Substitutions in a minibinder against Mesoplasma florum thymidine kinase

The target was thymidine kinase from Mesoplasma florum.

Target sequence: MIPNRDTIEQKQLGWVELITGCMFAGKTEEFIKRLRRHAFAKRNVIAFKPVIDTRYAVNEVASHAGTLLPSIPVNSTAELKEKLEAKILEKKVDVVGIDEIQFFDEAIVDYIEELADRGIIVIVTGLDKDFRSQPFKNVDRILPLAEMVDKLTAICQKCGNFANRTQRIIDGKPADWNSPLILVDGNDSYEARCRNCYQIEKG

Starting binder sequence: QIKVDGKDQIIKKADLSKKGNNFIIDIDDNKIEIILDEKNKEDREAYEILKKFLNGLDPDREYTLEEILFRIRYVISKEKHEKRIRELLNQ

Co-folded model of the target and the binder:
Amino acid sequence: MIPNRDTIEQKQLGWVELITGCMFAGKTEEFIKRLRRHAFAKRNVIAFKPVIDTRYAVNEVASHAGTLLPSIPVNSTAELKEKLEAKILEKKVDVVGIDEIQFFDEAIVDYIEELADRGIIVIVTGLDKDFRSQPFKNVDRILPLAEMVDKLTAICQKCGNFANRTQRIIDGKPADWNSPLILVDGNDSYEARCRNCYQIEKG
Amino acid sequence: QIKVDGKDQIIKKADLSKKGNNFIIDIDDNKIEIILDEKNKEDREAYEILKKFLNGLDPDREYTLEEILFRIRYVISKEKHEKRIRELLNQ
């Protein structure tokens, strides 16, 4: 009798999916979409996010149909693990979502690999570049480990072309080295820019 | 409004207080002081954003000033973007 694919397909391993890209590339929307499809398929889904939002309105806007996908705010990998392991003890967890993975401590990378090895589908989002335009921590390590990687692009707010750069804007203009470190109002923000429209004055 | 040298400086502590008509955010034992005017609407909004953000930091983790500033701008930018999207969808 020849072994068939059904025997192989009975393996209990999961996998890791990475949704990456710049700000405003639609990462959180894609994240919510994938988690909802799993929930609709009757899988047990749990989602986490770092405690960095001043409002939970971000998740409300990203939930287009007015339905929120609840995300458990956590401060660290240790807190995430504590809460998730307690849920796993109560019942099977099929899918774990982790939004904004770049804001977690580095232990998160080893933990998502552990979860996948335990048969869990792990879906994460993260920024590809940090504040120095270098590969963002955690995302740089997850990229080669993930079975599925999607790099999303935004729309350049100046020309409408595909954008993958994050431009700091102060009073409608690109920031330079003389710009103050903080202007906490609507005049000190990030926007998406393409390579051609991205501007940094050297200091 | 702040200009600070040493963006890589590790921040271990942030304290929130009020002095007269000013909100004071004392970072790392007075190495960095953010003074926000309570009477200024923008400063009151900034204080509430900063307060929520700083209360969410992991006390066992070290942050650089540059990382804190990036996180603050990140939150502001997402709020601005959400507002724009809501306006477009309510047409």
């Amino acid at each position: 009798m020849i072994p068939n694919r059904d025997t192989i397909e009975q393996k209990q391993l999961g996998w890791v999916e990475l949704i990456t890209g710049c700000m405003f590339a639609g990462k959180t929307e894609e994240f919510i979409k994938r988690l909802r499809r799993h929930a609709f398929a009757k899988r047990n889904v749990i989602a986490f996010k770092p405690v960095i939002d001043t409002r939970y309105a971000v998740n409300e806007v990203a939930s287009h149909a007015g339905t929120l996908l609840p995300s458990i705010p956590v401060n660290s990998t240790a807190e995430l693990k504590e809460k998730l392991e307690a849920k796993i003890l109560e019942k099977k967890v099929d899918v774990v979502g982790i939004d904004e993975i770049q804001f977690f401590d580095e232990a998160i990378v080893d933990y998502i690999e552990e979860l996948a090895d335990r048969g869990i589908i792990v879906i994460v989002t993260g920024l590809d570049k940090d504040f120095r335009s270098q590969p963002f921590k955690n995302v740089d390590r997850i990229l080669p480990l993930a079975e599925m990687v999607d790099k999303l692009t935004a729309i350049c707010q100046k020309c409408g072309n595909f954008a993958n750069r994050t431009q700091r804007i102060i009073d409608g203009k690109p920031a330079d080295w003389n710009s103050p470190l903080i202007l906490v109002d609507g005049n000190d923000s990030y926007e998406a820019r393409c390579r051609n429209c991205y501007q940094i004055e050297k200091g | 409004q702040i200009k600070v040298d040493g963006k890589d400086q590790i921040i271990k502590k942030a304290d929130l207080s009020k002095k007269g008509n000013n909100f004071i955010i004392d970072i790392d034992d007075n190495k960095i002081e953010i003074i926000l005017d309570e009477k200024n609407k923008e400063d009151r909004e900034a204080y509430e954003i900063l307060k929520k953000f700083l209360n969410g930091l992991d006390p066992d983790r070290e942050y650089t000033l540059e990382e804190i500033l990036f996180r603050i701008r990140y939150v502001i930018s997402k709020e601005k973007h959400e507002k724009r999207i809501r306006e477009l969808l309510n047409q």

All the structures and binding outcomes described here came from computation, and none was measured.

The first trial was I2→P/I35→P, both in binder loops. I2 had grazed target P180, L181 and I182, while I35 had no lasting contact. The pair was predicted to improve binding and became the incumbent, the design on which further substitutions were made. P2 had no regular partner, P35 brushed target G186 and N187, and binder E33 gained a backbone hydrogen bond to target V184. Proline restricts the backbone, so stiffer loops may have helped.

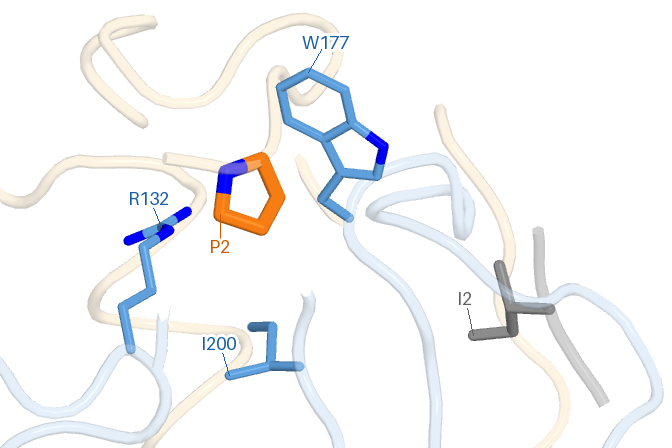
I2→P near target R132, W177 and I200, with the old binder overlaid on the new pose, the old side chain gray, the new one orange and target residues blue. In every panel, a dashed line is a polar contact in that particular model; the text follows the consensus of the predictions, so the two can differ.

Next came R73→L/L88→R in the binder's second helix. R73 had formed a salt bridge with target D188 and a hydrogen bond to the L181 backbone, close to the like-charged R168; L88 had no steady partner. Predicted binding was essentially unchanged, and the incumbent stayed. L73 lay against target R168, L183, D188 and Y190, perhaps offsetting the lost polar bonds with packing and less repulsion.

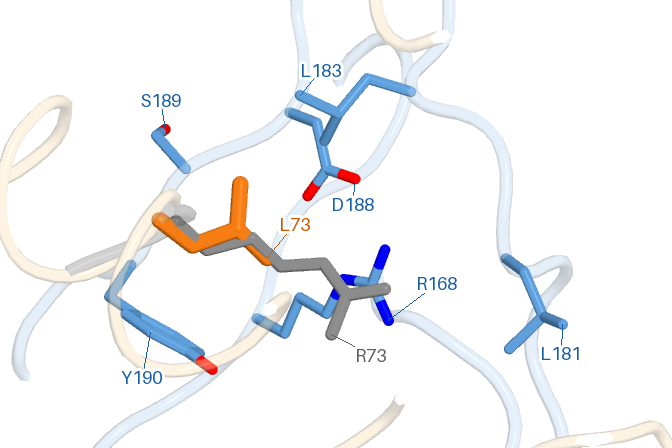
R73→L among target R168, L183, D188 and Y190.

Trial 3, E66→H/H81→I, changed the same helix, where E66 had paired with target R132 and H81 had rested on target F24. It was predicted to impair binding severely. The binder could not be placed reliably, so the cause may have been the lost charge, the lost ring at position 81, or both.

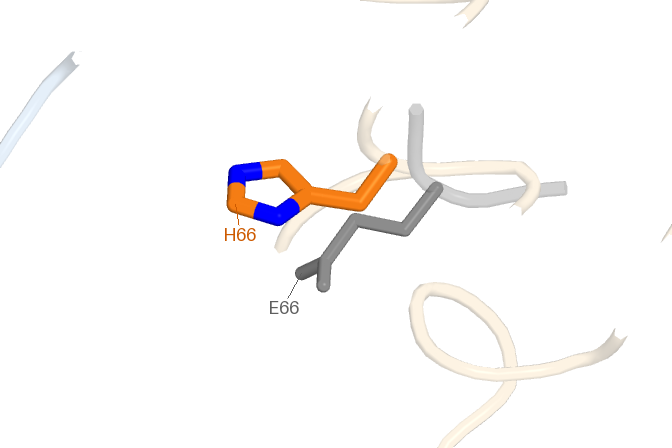
E66→H, with the old binder overlaid on the new pose.

Trial 4 was R61→Y/E66→W. From a binder loop, R61 had hydrogen-bonded to the backbone of target F103 and touched D105, near K137, while E66 had its salt bridge to target R132. This pair was predicted to impair binding, and no trustworthy pose emerged. Aromatic rings may have been poor substitutes for these charged groups.

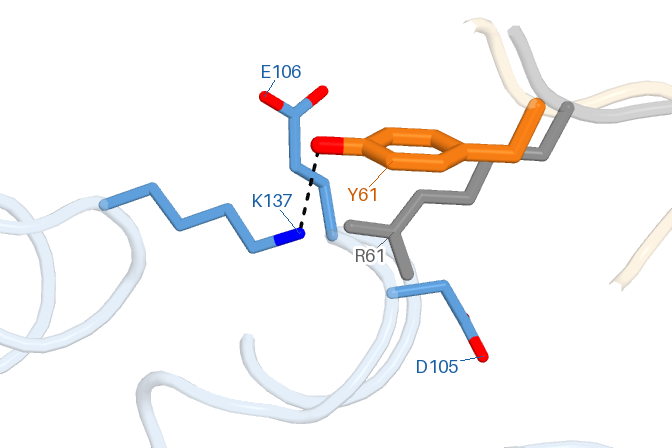
R61→Y near target D105, E106 and K137, with the old binder overlaid on the new pose.

In trial 5, I76→H/E79→W altered the second helix. I76 had skimmed target D188, and E79 had formed a salt bridge with target R55. The prediction was impaired binding. H76 hydrogen-bonded to the backbone of target D188 and W79 to target Y56, but binder E33 lost its bond to target V184, and binder K78 its bridge to target D53. The local gains apparently did not cover the losses elsewhere.

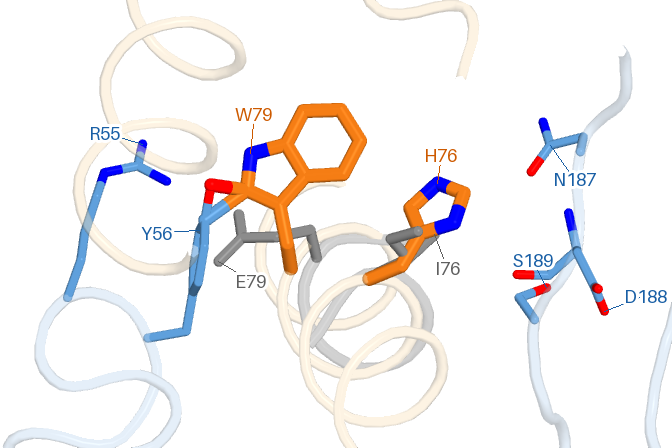
I76→H/E79→W with target R55, Y56 and D188.

Trial 6 combined D58→T/F70→I. Loop residue D58 had only just reached target S76, whereas F70, on the second helix, had nestled among target F103, L127, F136 and Y190. Binding was predicted to be greatly impaired, with no dependable pose. Isoleucine was plausibly too short to fill this aromatic patch, although its effect was not tested alone.

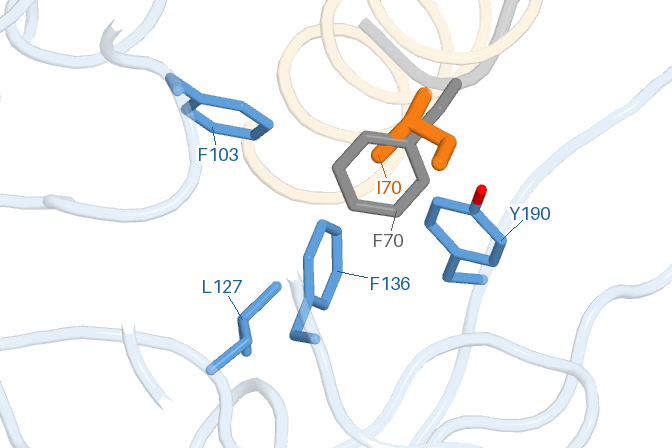
F70→I among target F103, L127, F136 and Y190.

Trial 7, K52→Y/L69→W, put an aromatic residue on each helix. K52 had lightly touched target V51, and L69 had leaned on target L181 and I182. The substitutions were predicted to impair binding. Y52 met target V51 and T54, and W69 added a hydrogen bond to the target's L181 backbone, but the binder shifted and lost bonds to target N75, V184 and N187. The extra bulk may have displaced it.

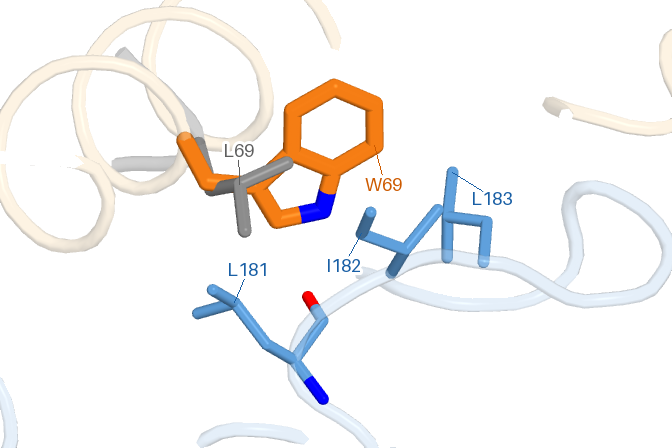
L69→W beside target L181, I182 and L183.

Trial 8 was L16→I/E79→M. L16, in the first strand, had no consistent target contact, and E79 had its salt bridge to target R55. Together the substitutions were predicted to improve binding, and both entered the incumbent. Neither new side chain held a steady contact, so the contacts did not explain the gain, though the bridge to R55 was evidently dispensable.

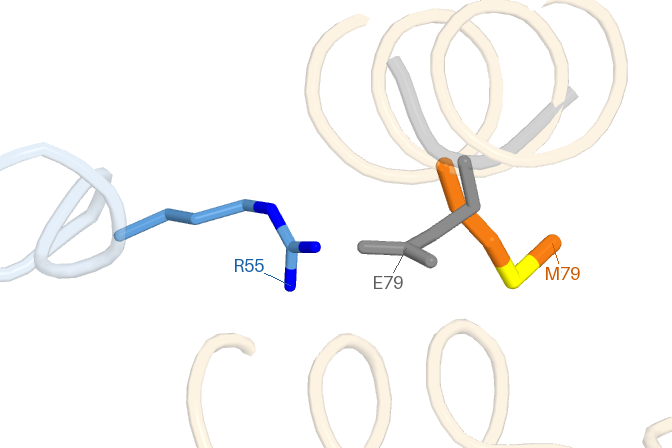
E79→M beside target R55.

Trial 9 made D5→S/Y74→H. Loop residue D5 had no regular partner, but Y74, on the second helix, had pressed against target M23, F103 and L127 and hydrogen-bonded to E100. The result was a predicted impairment of binding. H74 still touched target M23 and F103 but missed L127 and E100, suggesting that tyrosine's reach and hydroxyl both mattered.

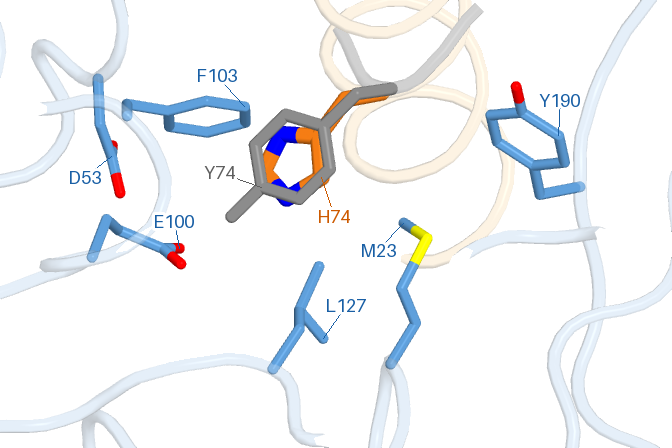
Y74→H among target M23, E100, F103 and L127.

Further along that helix came trial 10, K78→Y/H81→L. K78 had formed salt bridges with target D53 and E100, and H81 had lain against target F24. The pair was predicted to impair binding sharply and left the pose uncertain. Removing a positive charge from an acidic site was a plausible cause, but so was replacing H81.

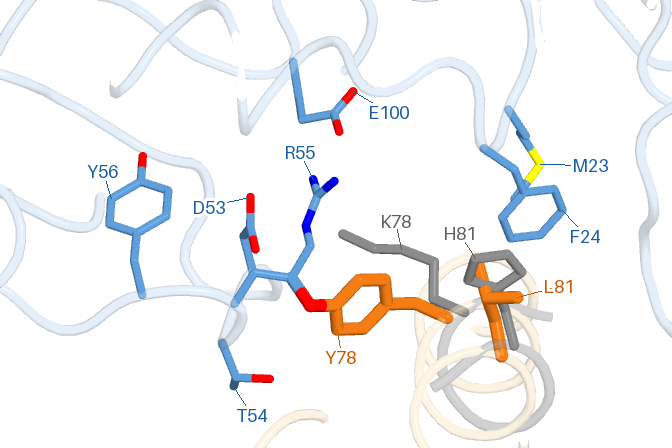
K78→Y/H81→L with target F24, D53 and E100.

Trial 11 was K31→W/R73→W. K31, in the third strand, had brushed target V184, and R73 had engaged target R168, L181, D188 and Y190. These substitutions were predicted to impair binding. W31 found no lasting partner, and W73 hydrogen-bonded to target D188 and touched N187 and Y190. The third strand lost contacts with target I182 and V184, which either large ring might have disturbed.

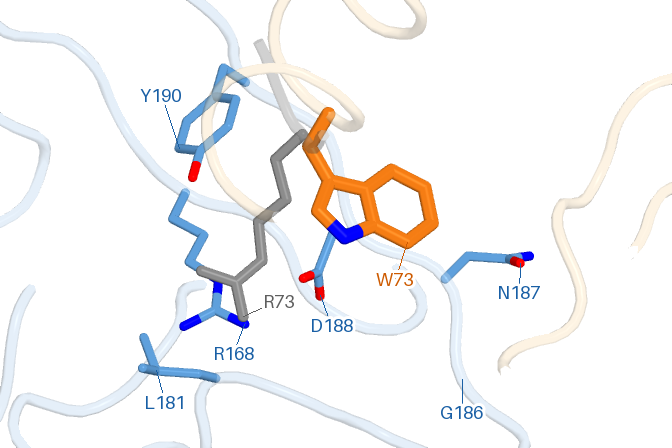
R73→W near target R168, N187, D188 and Y190.

Trial 12 made N21→D/R73→L. Loop residue N21 had no steady contact, while R73 had its bridge to target D188. Predicted binding remained about level, and the incumbent was kept. The pose moved, with L73 again against target R168, L183, D188 and Y190. As in trial 2, the arginine's charge seemed unnecessary.

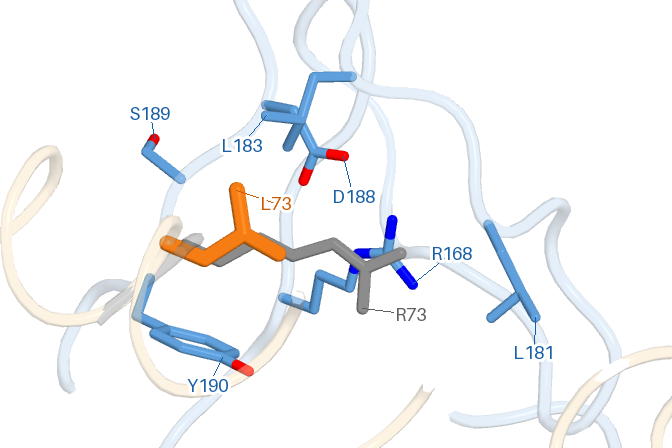
R73→L with target R168, L183, D188 and Y190.

Trial 13 was N21→K/F53→H, pairing that same uninvolved loop position with F53, which had rested on target I52 from the first helix. It was predicted to improve binding and supplied the new incumbent. K21 made no lasting contact, and H53 stayed on target I52. Binder Y74 exchanged target L127 for I52, and binder E66 added packing against target R132. A smaller ring may have let neighbors settle, but the added lysine could also have contributed.

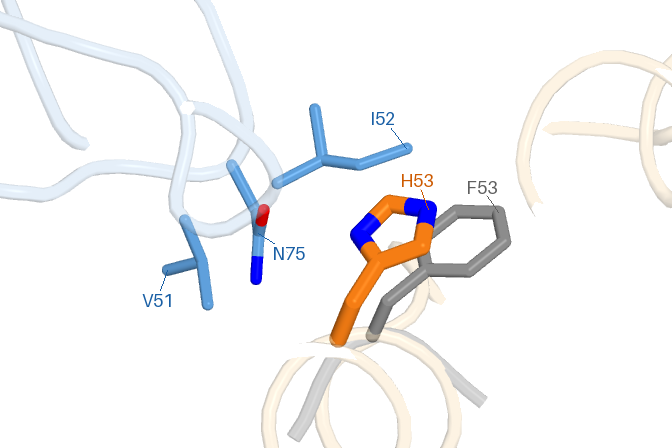
F53→H near target V51, I52 and N75.

Trial 14, E66→W/V75→W, returned to the second helix. E66 had touched target F131 and bridged to R132, and V75 had sat against target I52. A large impairment of binding was predicted. W66 contacted target F131, R168 and L181 but had no salt bridge, and W75 kept target I52. Binder F70 lost target F131 and binder Y74 lost target I52, so crowding may have compounded the missing charge.

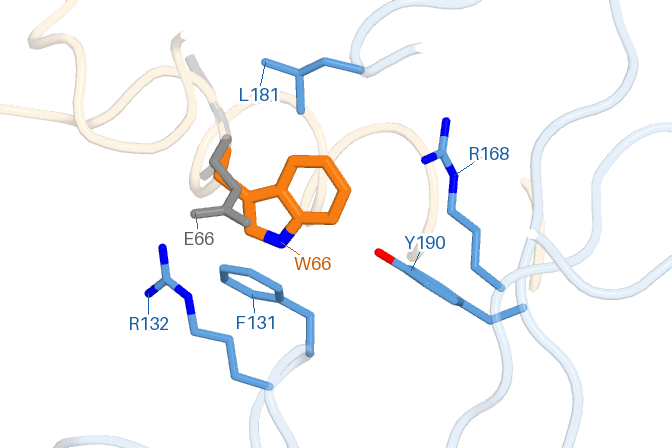
E66→W among target F131, R132, R168 and L181.

In trial 15, E66→D/K80→I changed the partner of target R132 along with K80, which had hydrogen-bonded to target N187 and S189 from the same helix. This was predicted to impair binding greatly, and no reliable placement was found. Aspartate has less reach than glutamate, and isoleucine cannot make side-chain hydrogen bonds; either could have mattered.

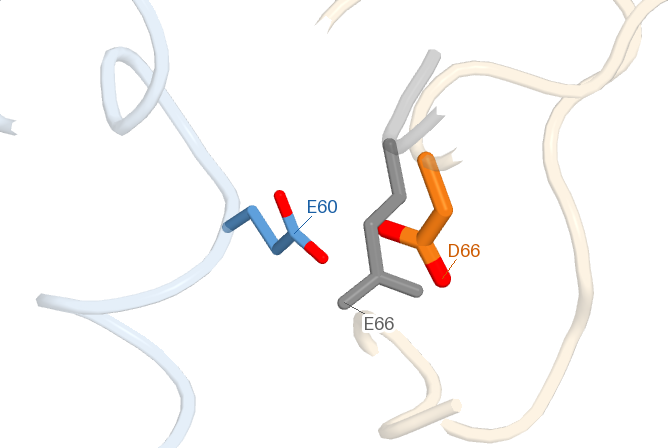
E66→D near target E60, with the old binder overlaid on the new pose.

Trial 16 was E67→V/Y74→V, also in that helix. E67 had grazed target F131, while Y74 had contacted target M23, I52 and F103 and bonded to E100. Binding was predicted to be heavily impaired, without a credible pose. Losing the tyrosine seemed the likelier cause, given trial 9, although valines also tend to destabilize helices.

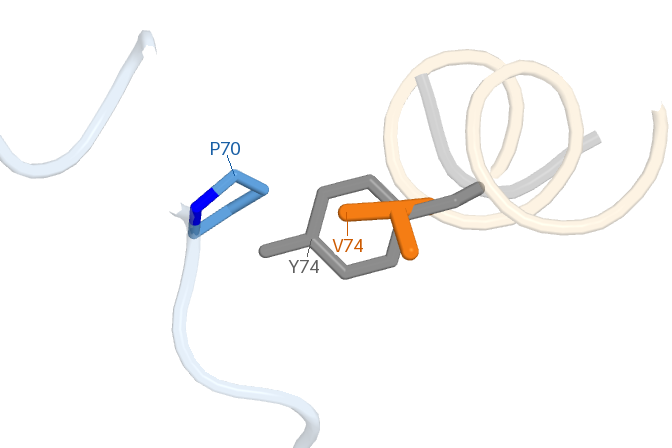
Y74→V near target P70, with the old binder overlaid on the new pose.

Trial 17 combined R61→Y/E66→D. R61 had engaged target D105 and the F103 backbone, and E66 had engaged target F131 and R132. The combination was predicted to impair binding. D66 retained the salt bridge and the F131 contact, whereas Y61 traded arginine's partners for a hydrogen bond to target K137. That pointed toward the loss of R61, without clearing the shorter acid.

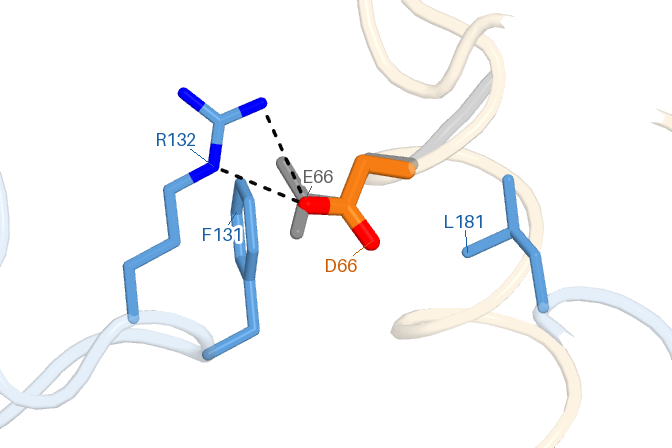
E66→D with target F131, R132 and L181.

Trial 18 made G56→E/L65→A. In the first helix, the backbone of G56 had hydrogen-bonded to target N75; in the second, L65 had lain on target L181 and I182. Predicted binding hardly moved, and the incumbent stood. E56 kept the backbone bond, while A65 only skimmed target L181. New contacts elsewhere, including binder I32 with target L183, may have balanced the losses.

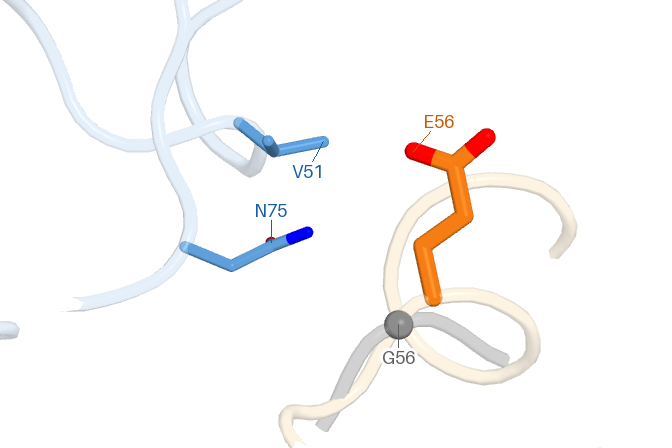
G56→E near target V51 and N75.

The best design overall was therefore the one from trial 13, carrying I2→P/L16→I/N21→K/I35→P/F53→H/E79→M. Together these were predicted to improve binding greatly over the start, and the interface was modelled with moderate confidence.

Final binder sequence: QPKVDGKDQIIKKADISKKGKNFIIDIDDNKIEIPLDEKNKEDREAYEILKKHLNGLDPDREYTLEEILFRIRYVISKMKHEKRIRELLNQ

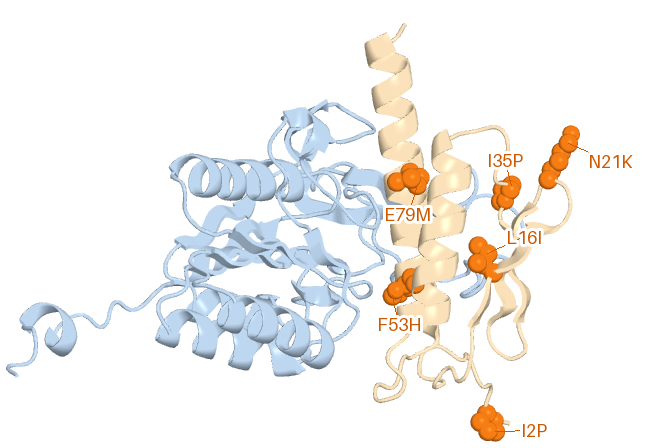
The final complex, with the target pale blue, the binder pale orange and side chains that differ from the start as orange spheres.

So what did this target want from a binder? The predictions favored an interface carried by the second helix, although paired substitutions left each residue's role an inference. At its center were aromatic side chains: binder F70 against target F103, L127, F136 and Y190, and binder Y74 reaching target E100. Around them, the favored designs kept arginine at 61 for the target's F103 backbone, glutamate at 66 for target R132, lysine at 78 near target D53 and E100, lysine at 80 for target N187 and S189, and histidine at 81 against target F24.

The predicted gains came at the margins, in designs with loop prolines at 2 and 35, histidine at 53 and methionine at 79, while leucine at 73 and alanine at 65 were tolerated. The predictions argued against shrinking the central aromatics, replacing the polar residues at 61, 66, 78, 80 and 81, or adding tryptophan along the second helix, where its new contacts repeatedly came with losses elsewhere.